# A minibinder against an AraC/XylS-type helix-turn-helix protein from Niastella

The target is an HTH araC/xylS-type domain-containing protein from Niastella, and the chain shown may be just one domain of it.

Target sequence: MKKQTRATTDLEKVVKARDIIDQEFYKPITLEYLSRRVGMSPKKLAIAFPQKYYQSIQKYLIMSRALTGMQLLLETKLPIYEIAWETGYTVTRPFSTMFKKVTGRAPSKWRKVQLSNPPGTIPYIMLDR

Starting binder, 63 residues: MTEYEDFLRQLSGNSDDPERQARFASYFSEEELRRIYYAFYGDEDIDGFMSYVSDLKRRYRRR

Backbone model:
């Protein structure tokens, strides 16, 4: 006897899409890729995801990449172009534009300001990677 | 209200532990938290978010 409905399955697929982003944000992620991975049409997924998470798939992905970028800026001396690569950007300029929108500063300036701050400004979780 | 929890989960490295969320939030200035939250959710609830964070930090303030 089948206990599952399409509506229940769709909600589970949206949660799976969020989990994939959480685990794979440093790789290229497209709506088509997510849609294939979860078994939901691109249109339905693009509508359903913000209904549950209050942000678009694109914004959710950008936040994951920005947080990783902050961690790399603080924990490493990698140049900005390499941090862009490590967070899923093929070139530096889109990463820097995104980062400035999120933090209010370009990545190199943000790094300089944060490293001048007293200890304890950086969360242990980000340092403990 | 779930958007506050989802945001803090993401900001804390995908942690569902509210004590870790509070500790993580405490390492960012209020200005930084407002800016990051604004980047994704706009200003429509930002004071509610900051009040939620303040209550969370008070509840799990260290011992």

The site is a largely helical surface with hydrophobic residues, including Ile62, Met63, Met70 and Val102, and polar ones, including Arg18, Asp22, Tyr54 and Gln55. In the starting complex, the binder's first helix runs past the target's Arg18 and Asp22, its second meets the target's C-terminal stretch, and its third covers the hydrophobic patch. All structures and outcomes here are computed predictions, untested by experiment.

Each mutant is compared with the parent sequence, meaning the best design so far.

## The second helix and the hydrophobic patch

Y27L edits a tyrosine in the binder's second helix that rests against the target's Ile122 and Pro123. The mutant scores about level with the parent sequence and is not kept. Leucine still reaches Ile122, while the binder's Arg9 loses its hydrogen bond to target Tyr60. The aromatic ring seems dispensable in this setting.

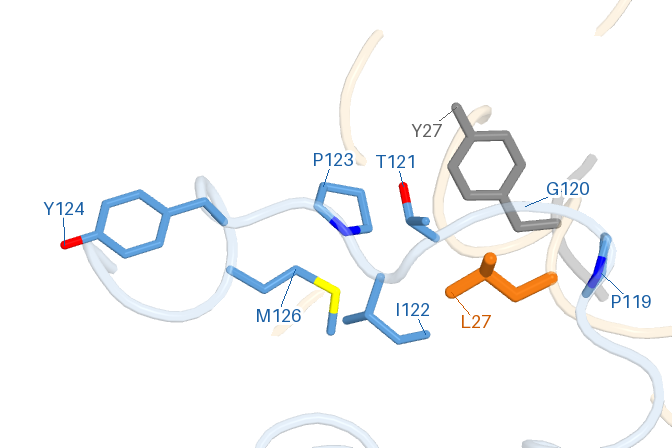
Y27L near target Ile122 and Pro123, with the old side chain in gray, the new one in orange and target residues in blue. The close-ups each come from a single predicted structure, whose polar contacts are dashed; the text follows the consensus of the predictions, so the two can differ.

In the third helix, the binder's Phe40 sits against target Ile62, Met63 and Val102. F40W enlarges its ring, and the edit is expected to hurt. The mutant cannot be placed reliably on the target, so it is only a guess that the indole is too bulky.

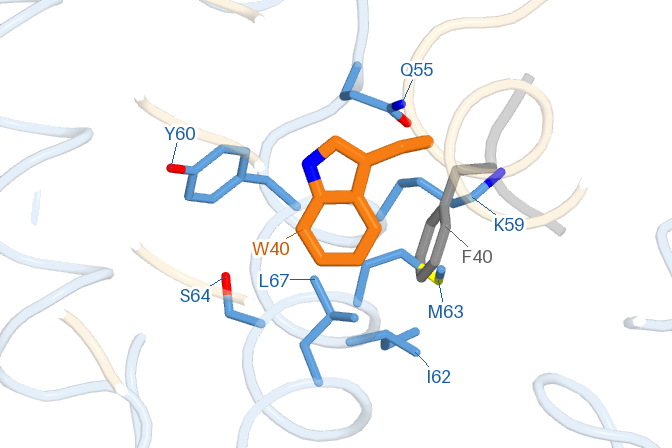
F40W among target Gln55, Tyr60, Ile62 and Met63.

F40L offers the same target residues a smaller, branched side chain. This mutant scores below the parent sequence, and its placement is also uncertain. Hydrophobic character alone apparently cannot stand in for the shape of phenylalanine.

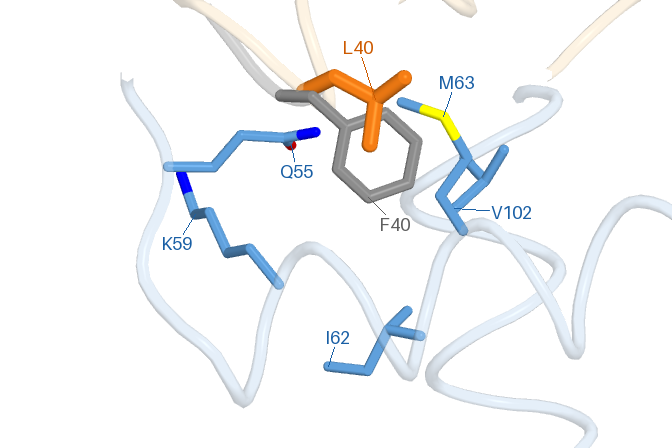
F40L laid onto the parent's pose, beside target Ile62, Met63 and Val102.

## Around the edges of the patch

S12Q lengthens a serine in the binder's first helix that has no lasting contact with the target. The edit is expected to hurt. No dependable pose emerges, and the contacts offer no explanation.

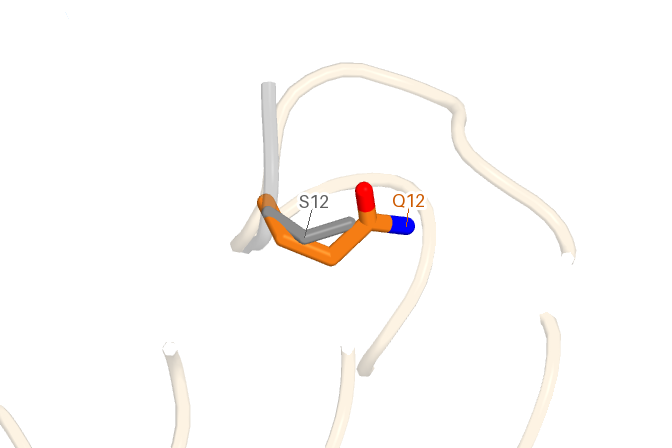
S12Q, with no target residue near enough to be drawn.

The binder's Tyr41 lies against target Tyr54 and Gln55 and hydrogen-bonds to the latter. Removing its hydroxyl with Y41F makes little predicted difference, and tyrosine stays. The new ring touches target Gln55 and Met63 without the hydrogen bond. Elsewhere, binder Phe7 and Gln10 move from target Met63 to Leu67, and binder Phe24 gains target Gln71, adjustments that may offset the loss.

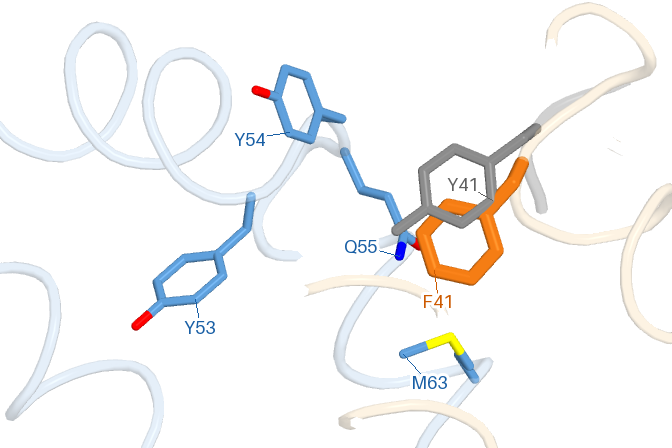
Y41F beside target Tyr53, Tyr54, Gln55 and Met63.

F24M replaces a ring in the binder's second helix that leans on target Pro123 and Met126. The mutant scores far above the parent sequence and takes its place. Met24 lies against different target residues, the helical Gln71 and Glu75. The binder's first helix also resettles: Phe7 and Gln10 exchange target Met63 for Leu67, Gln10 stops packing against target Tyr60, and binder Leu11 reaches target Met70. A flexible, unbranched side chain probably lets the binder seat better along this target helix.

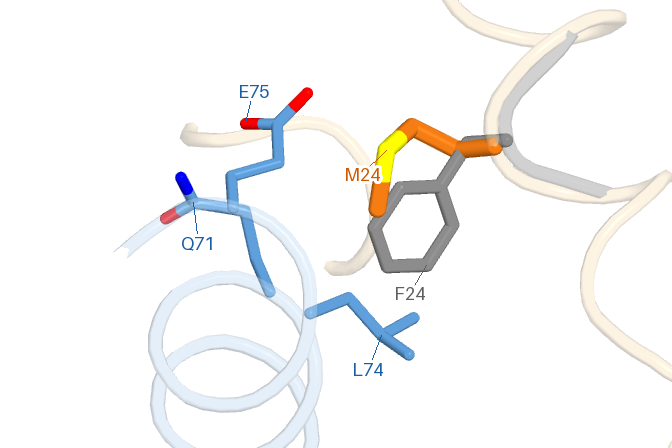
F24M near target Gln71, Leu74 and Glu75, with the earlier binder laid onto the mutant's pose.

With Met24 in place, Y41F is tried again. The binder's Tyr41 now touches target Tyr54, Gln55 and Met63, still hydrogen-bonding to Gln55. The mutant scores below the parent sequence. Phenylalanine gives up the hydrogen bond and the Tyr54 contact, and this time nothing is gained elsewhere. The value of the hydroxyl thus appears to depend on how the rest of the binder sits.

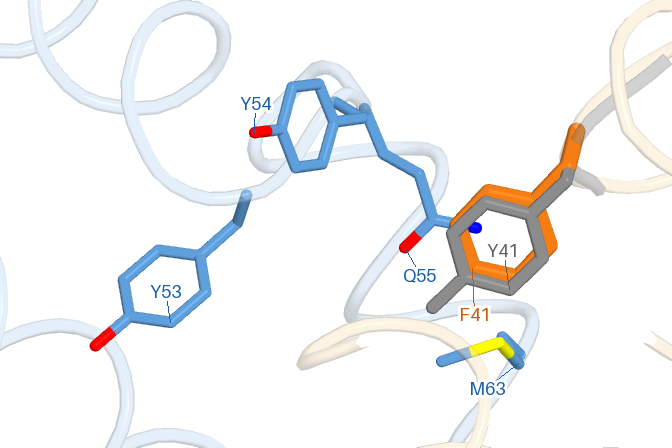
Y41F in the Met24 background, beside target Tyr54, Gln55 and Met63.

## The charged rim and the third-helix region

Asp6, in the binder's first helix, forms a salt bridge with target Arg18. D6R reverses its charge and is expected to hurt. Arg6 pairs with target Asp22 but also presses against the positive Arg18. The binder's Arg9 loses its own bridge to Asp22, and binder Thr2 leaves target Tyr53. Exchanging attraction for repulsion at Arg18 is a likely cost.

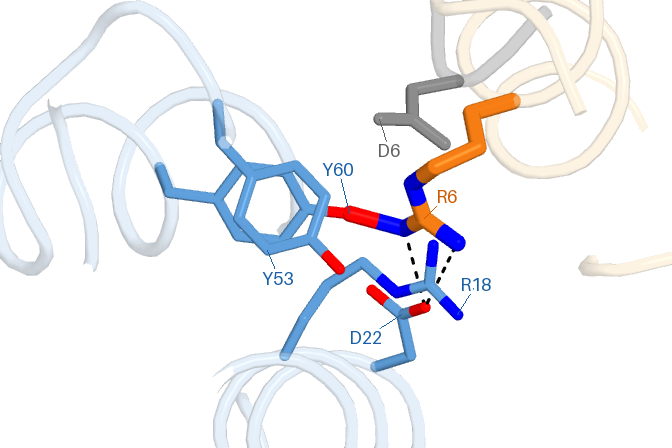
D6R with target Arg18, Asp22, Tyr53 and Tyr60.

F40W returns in the Met24 background, where binder Phe40 still covers target Ile62, Met63 and Val102. It scores far below the parent sequence. Trp40 contacts target Tyr60 and Met63 and makes a backbone hydrogen bond to target Gln55, but leaves Ile62 and Val102. Binder Tyr41 loses its hold on Gln55, and binder Leu11 parts from target Met70. The larger ring seems to need a different seat, at its neighbours' expense.

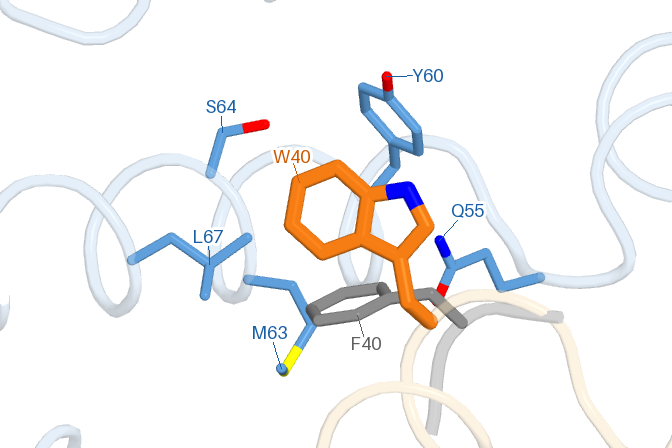
F40W near target Gln55, Tyr60 and Met63, with the parent laid onto the mutant's pose.

E44R reverses the charge of a loop residue just beyond the binder's third helix, where glutamate makes no persistent target contact. The edit is expected to help, and it joins F24M in the parent sequence. Arg44 both lies against target Tyr54 and hydrogen-bonds to it. Arginine's long reach and flat, hydrogen-donating tip suit a tyrosine. That gain presumably outweighs the loss of binder Arg9's hydrogen bond to target Tyr60 and of binder Arg35's packing against target Thr103.

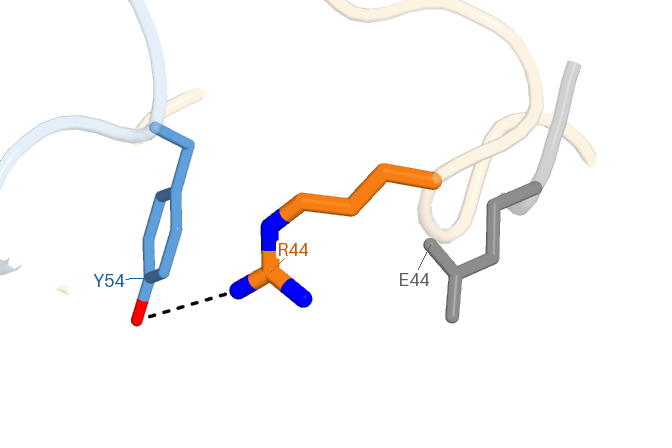
E44R beside target Tyr54.

Arg35, in the binder's third helix, hydrogen-bonds to the backbone of target Thr103. The R35E mutant scores about the same as the parent sequence and is not carried forward. Glutamate finds no steady partner and binder Tyr27 leaves target Pro119, while binder Ala39 gains a backbone hydrogen bond to target Lys59. The arginine's bond may be worth little, or the new one may compensate.

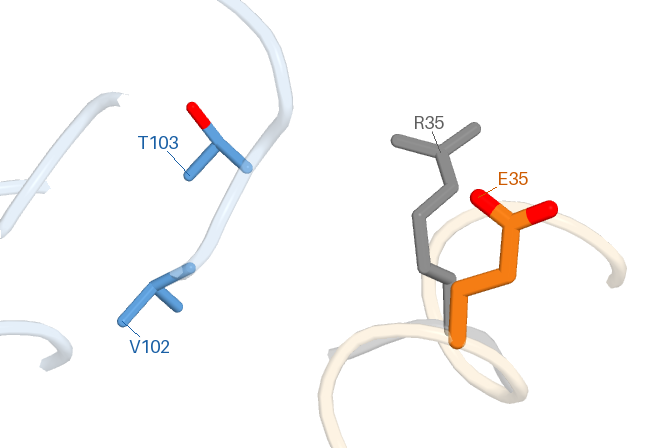
R35E near target Val102 and Thr103.

## Along the target helix from Tyr60 to Glu75

The binder's Gln10 hydrogen-bonds to target Asp22, Tyr60 and Ser64 and fits against Ser64 and Leu67. Q10F puts an aromatic ring there and is expected to hurt greatly. Phenylalanine touches all the same residues but forms none of the hydrogen bonds. It probably covers polar groups while leaving them without a partner, a cost that added packing does not repay.

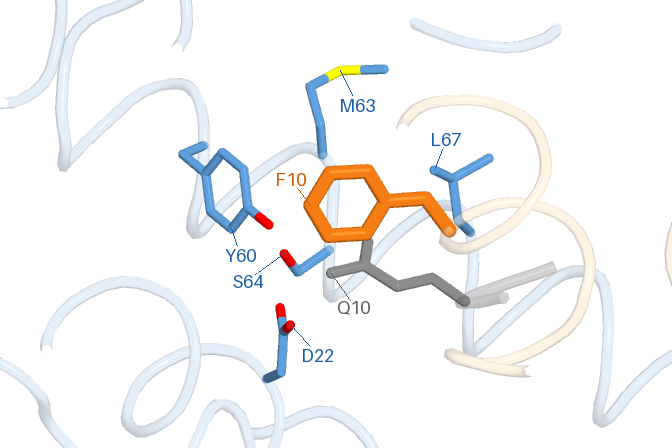
Q10F among target Asp22, Tyr60, Ser64 and Leu67.

F40M substitutes a flexible chain for the binder ring that sits on target Ile62, Met63 and Val102. The result scores far below the parent sequence. Met40 keeps Met63 but otherwise turns to target Gln55, Tyr60 and Leu67. Although binder Ala39 gains a backbone hydrogen bond to target Lys59, the binder's Gln10, Arg35 and Tyr41 lose theirs to target Asp22, Thr103 and Gln55, respectively. Together with the leucine and tryptophan mutants, this suggests a pocket closely matched to a phenyl ring.

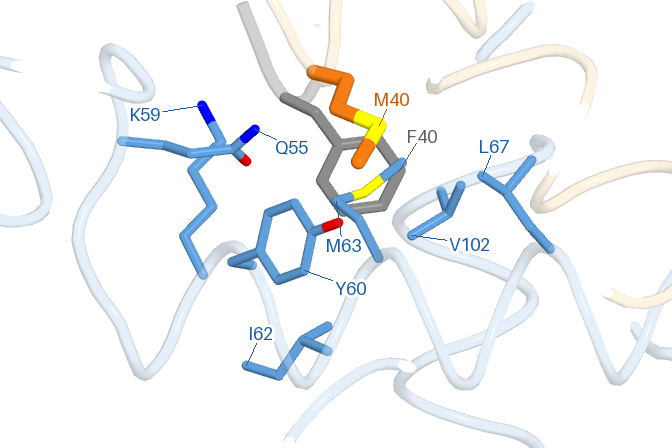
F40M with target Gln55, Tyr60, Ile62, Met63, Leu67 and Val102.

F7W enlarges a ring in the binder's first helix that rests on target Leu67. The mutant scores below the parent sequence. Trp7 keeps that contact, and binder Leu11 now reaches Leu67 too, so the contacts do not account for the decline.

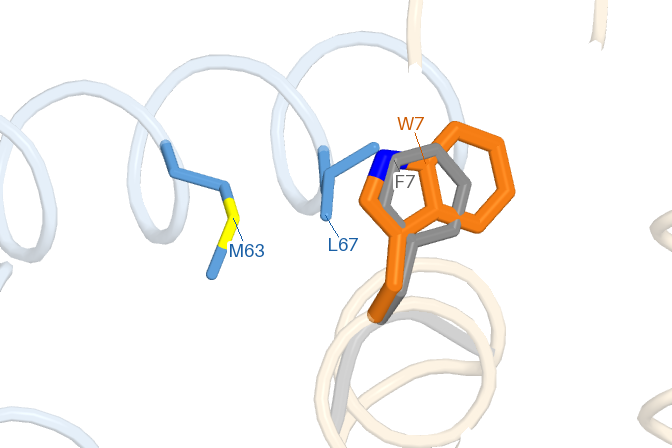
F7W beside target Met63 and Leu67.

Gly13, in the loop after the binder's first helix, only grazes target Gln71. Giving it a side chain with G13H is expected to hurt badly. His13 packs against Gln71 and hydrogen-bonds to it, yet the distant bond from binder Tyr41 to target Gln55 disappears. The loop may need glycine's backbone freedom, or the added bulk may nudge the binder out of position.

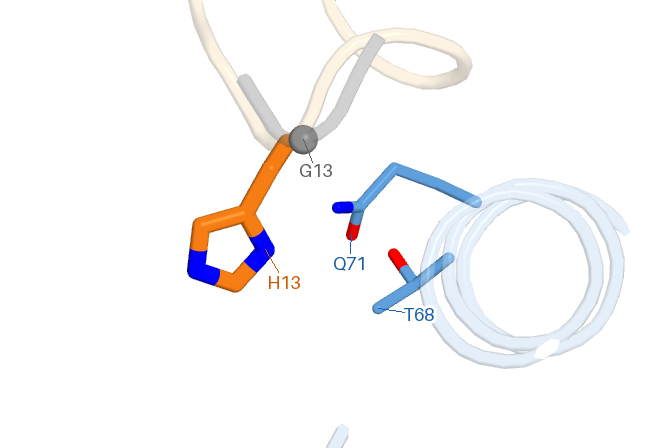
G13H near target Thr68 and Gln71.

M24F restores the original ring where the binder's methionine now touches target Gln71, Leu74 and Glu75. This mutant scores far below the parent sequence. Phenylalanine meets the same residues, but binder Gln10 loses its hydrogen bond to target Asp22. Methionine's advantage therefore seems to lie in how it conforms to this surface, since a rigid ring can have the same neighbours and still disturb the wider fit.

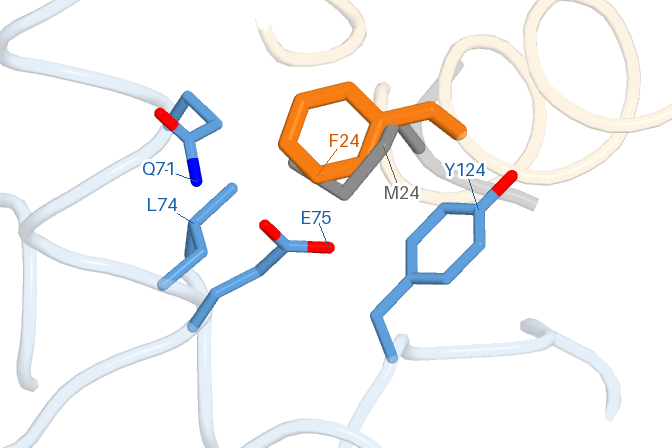
M24F with target Gln71, Leu74, Glu75 and Tyr124.

## The rim at target Tyr54 and Arg18

R44A trims away the binder side chain that packs against and hydrogen-bonds to target Tyr54. The edit is expected to hurt. Alanine has no lasting target contact; binder Arg9 regains its bond to target Tyr60, and binder Arg35 loses its bond to target Thr103. The benefit of E44R probably involves arginine's own contacts, beyond the mere removal of a negative charge.

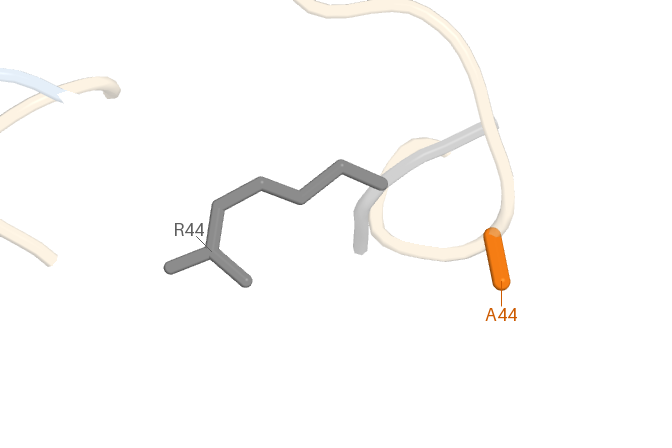
R44A, with the parent laid onto the mutant's pose and no target residue near enough to be drawn.

R44K keeps a long, positive side chain at the same contact with target Tyr54. It scores below the parent sequence. Lysine touches the tyrosine without hydrogen-bonding to it, and binder Tyr27 leaves target Pro119. This points to arginine's guanidinium group as the useful feature, more than charge alone.

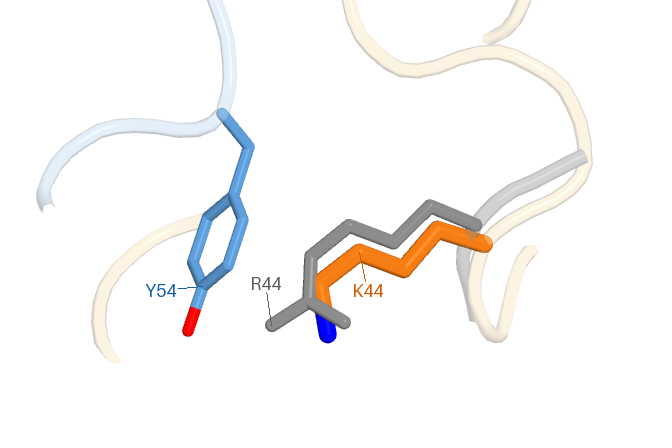
R44K beside target Tyr54.

D6S neutralizes the binder aspartate that pairs with target Arg18 while lying near the negative target Asp22. The mutant scores far below the parent sequence. Serine makes no steady target contact, and binder Arg35 loses its bond to the backbone of target Thr103. As with D6R, the salt bridge to Arg18 appears to be worth more than any relief from repulsion by Asp22.

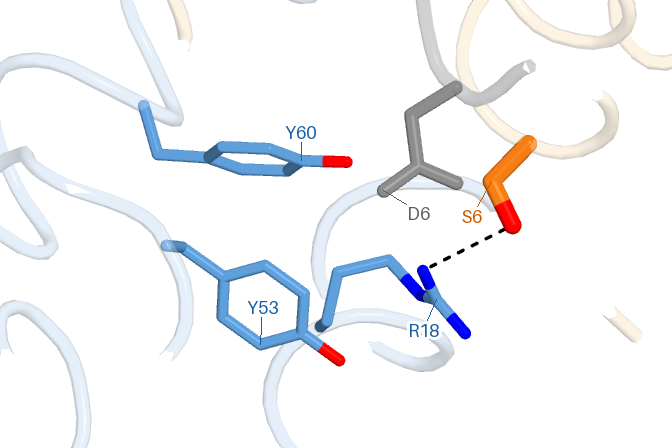
D6S near target Arg18, Tyr53 and Tyr60.

## The interface as a whole

The best design is F24M/E44R, which scores far above the starting binder and has a confidently predicted interface.

Final sequence: MTEYEDFLRQLSGNSDDPERQARMASYFSEEELRRIYYAFYGDRDIDGFMSYVSDLKRRYRRR

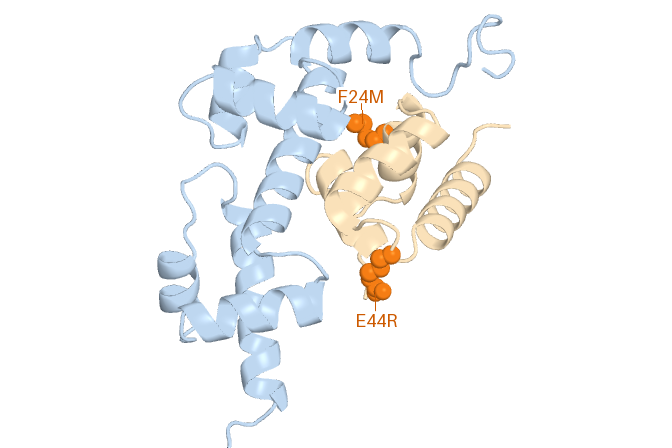
The final complex, with the target in pale blue, the binder in pale orange and the side chains of F24M/E44R as orange spheres.

The predictions favor a closely fitted hydrophobic centre. The binder's position 40 prefers phenylalanine against target Ile62, Met63 and Val102, while its position 24 prefers flexible methionine against target Gln71, Leu74 and Glu75. Binder Phe7 covers target Leu67. The binder's Leu11, Phe28 and Ile36 gather around target Met70, though no mutant tests them.

Around this centre, the predictions favor specific polar partners: binder Asp6 for target Arg18, binder Gln10 for target Asp22, Tyr60 and Ser64, binder Arg44 for target Tyr54 and, once Met24 is present, binder Tyr41 for target Gln55. Binder positions 27 and 35 each tolerate the substitution tried.

They disfavor added bulk at binder positions 7, 12 and 13, a phenyl ring at 24, every replacement tried at 40, and the removal of those polar partners. Against this target, a new contact is not expected to help if it comes at the price of the fit and hydrogen bonds that seat the rest of the binder.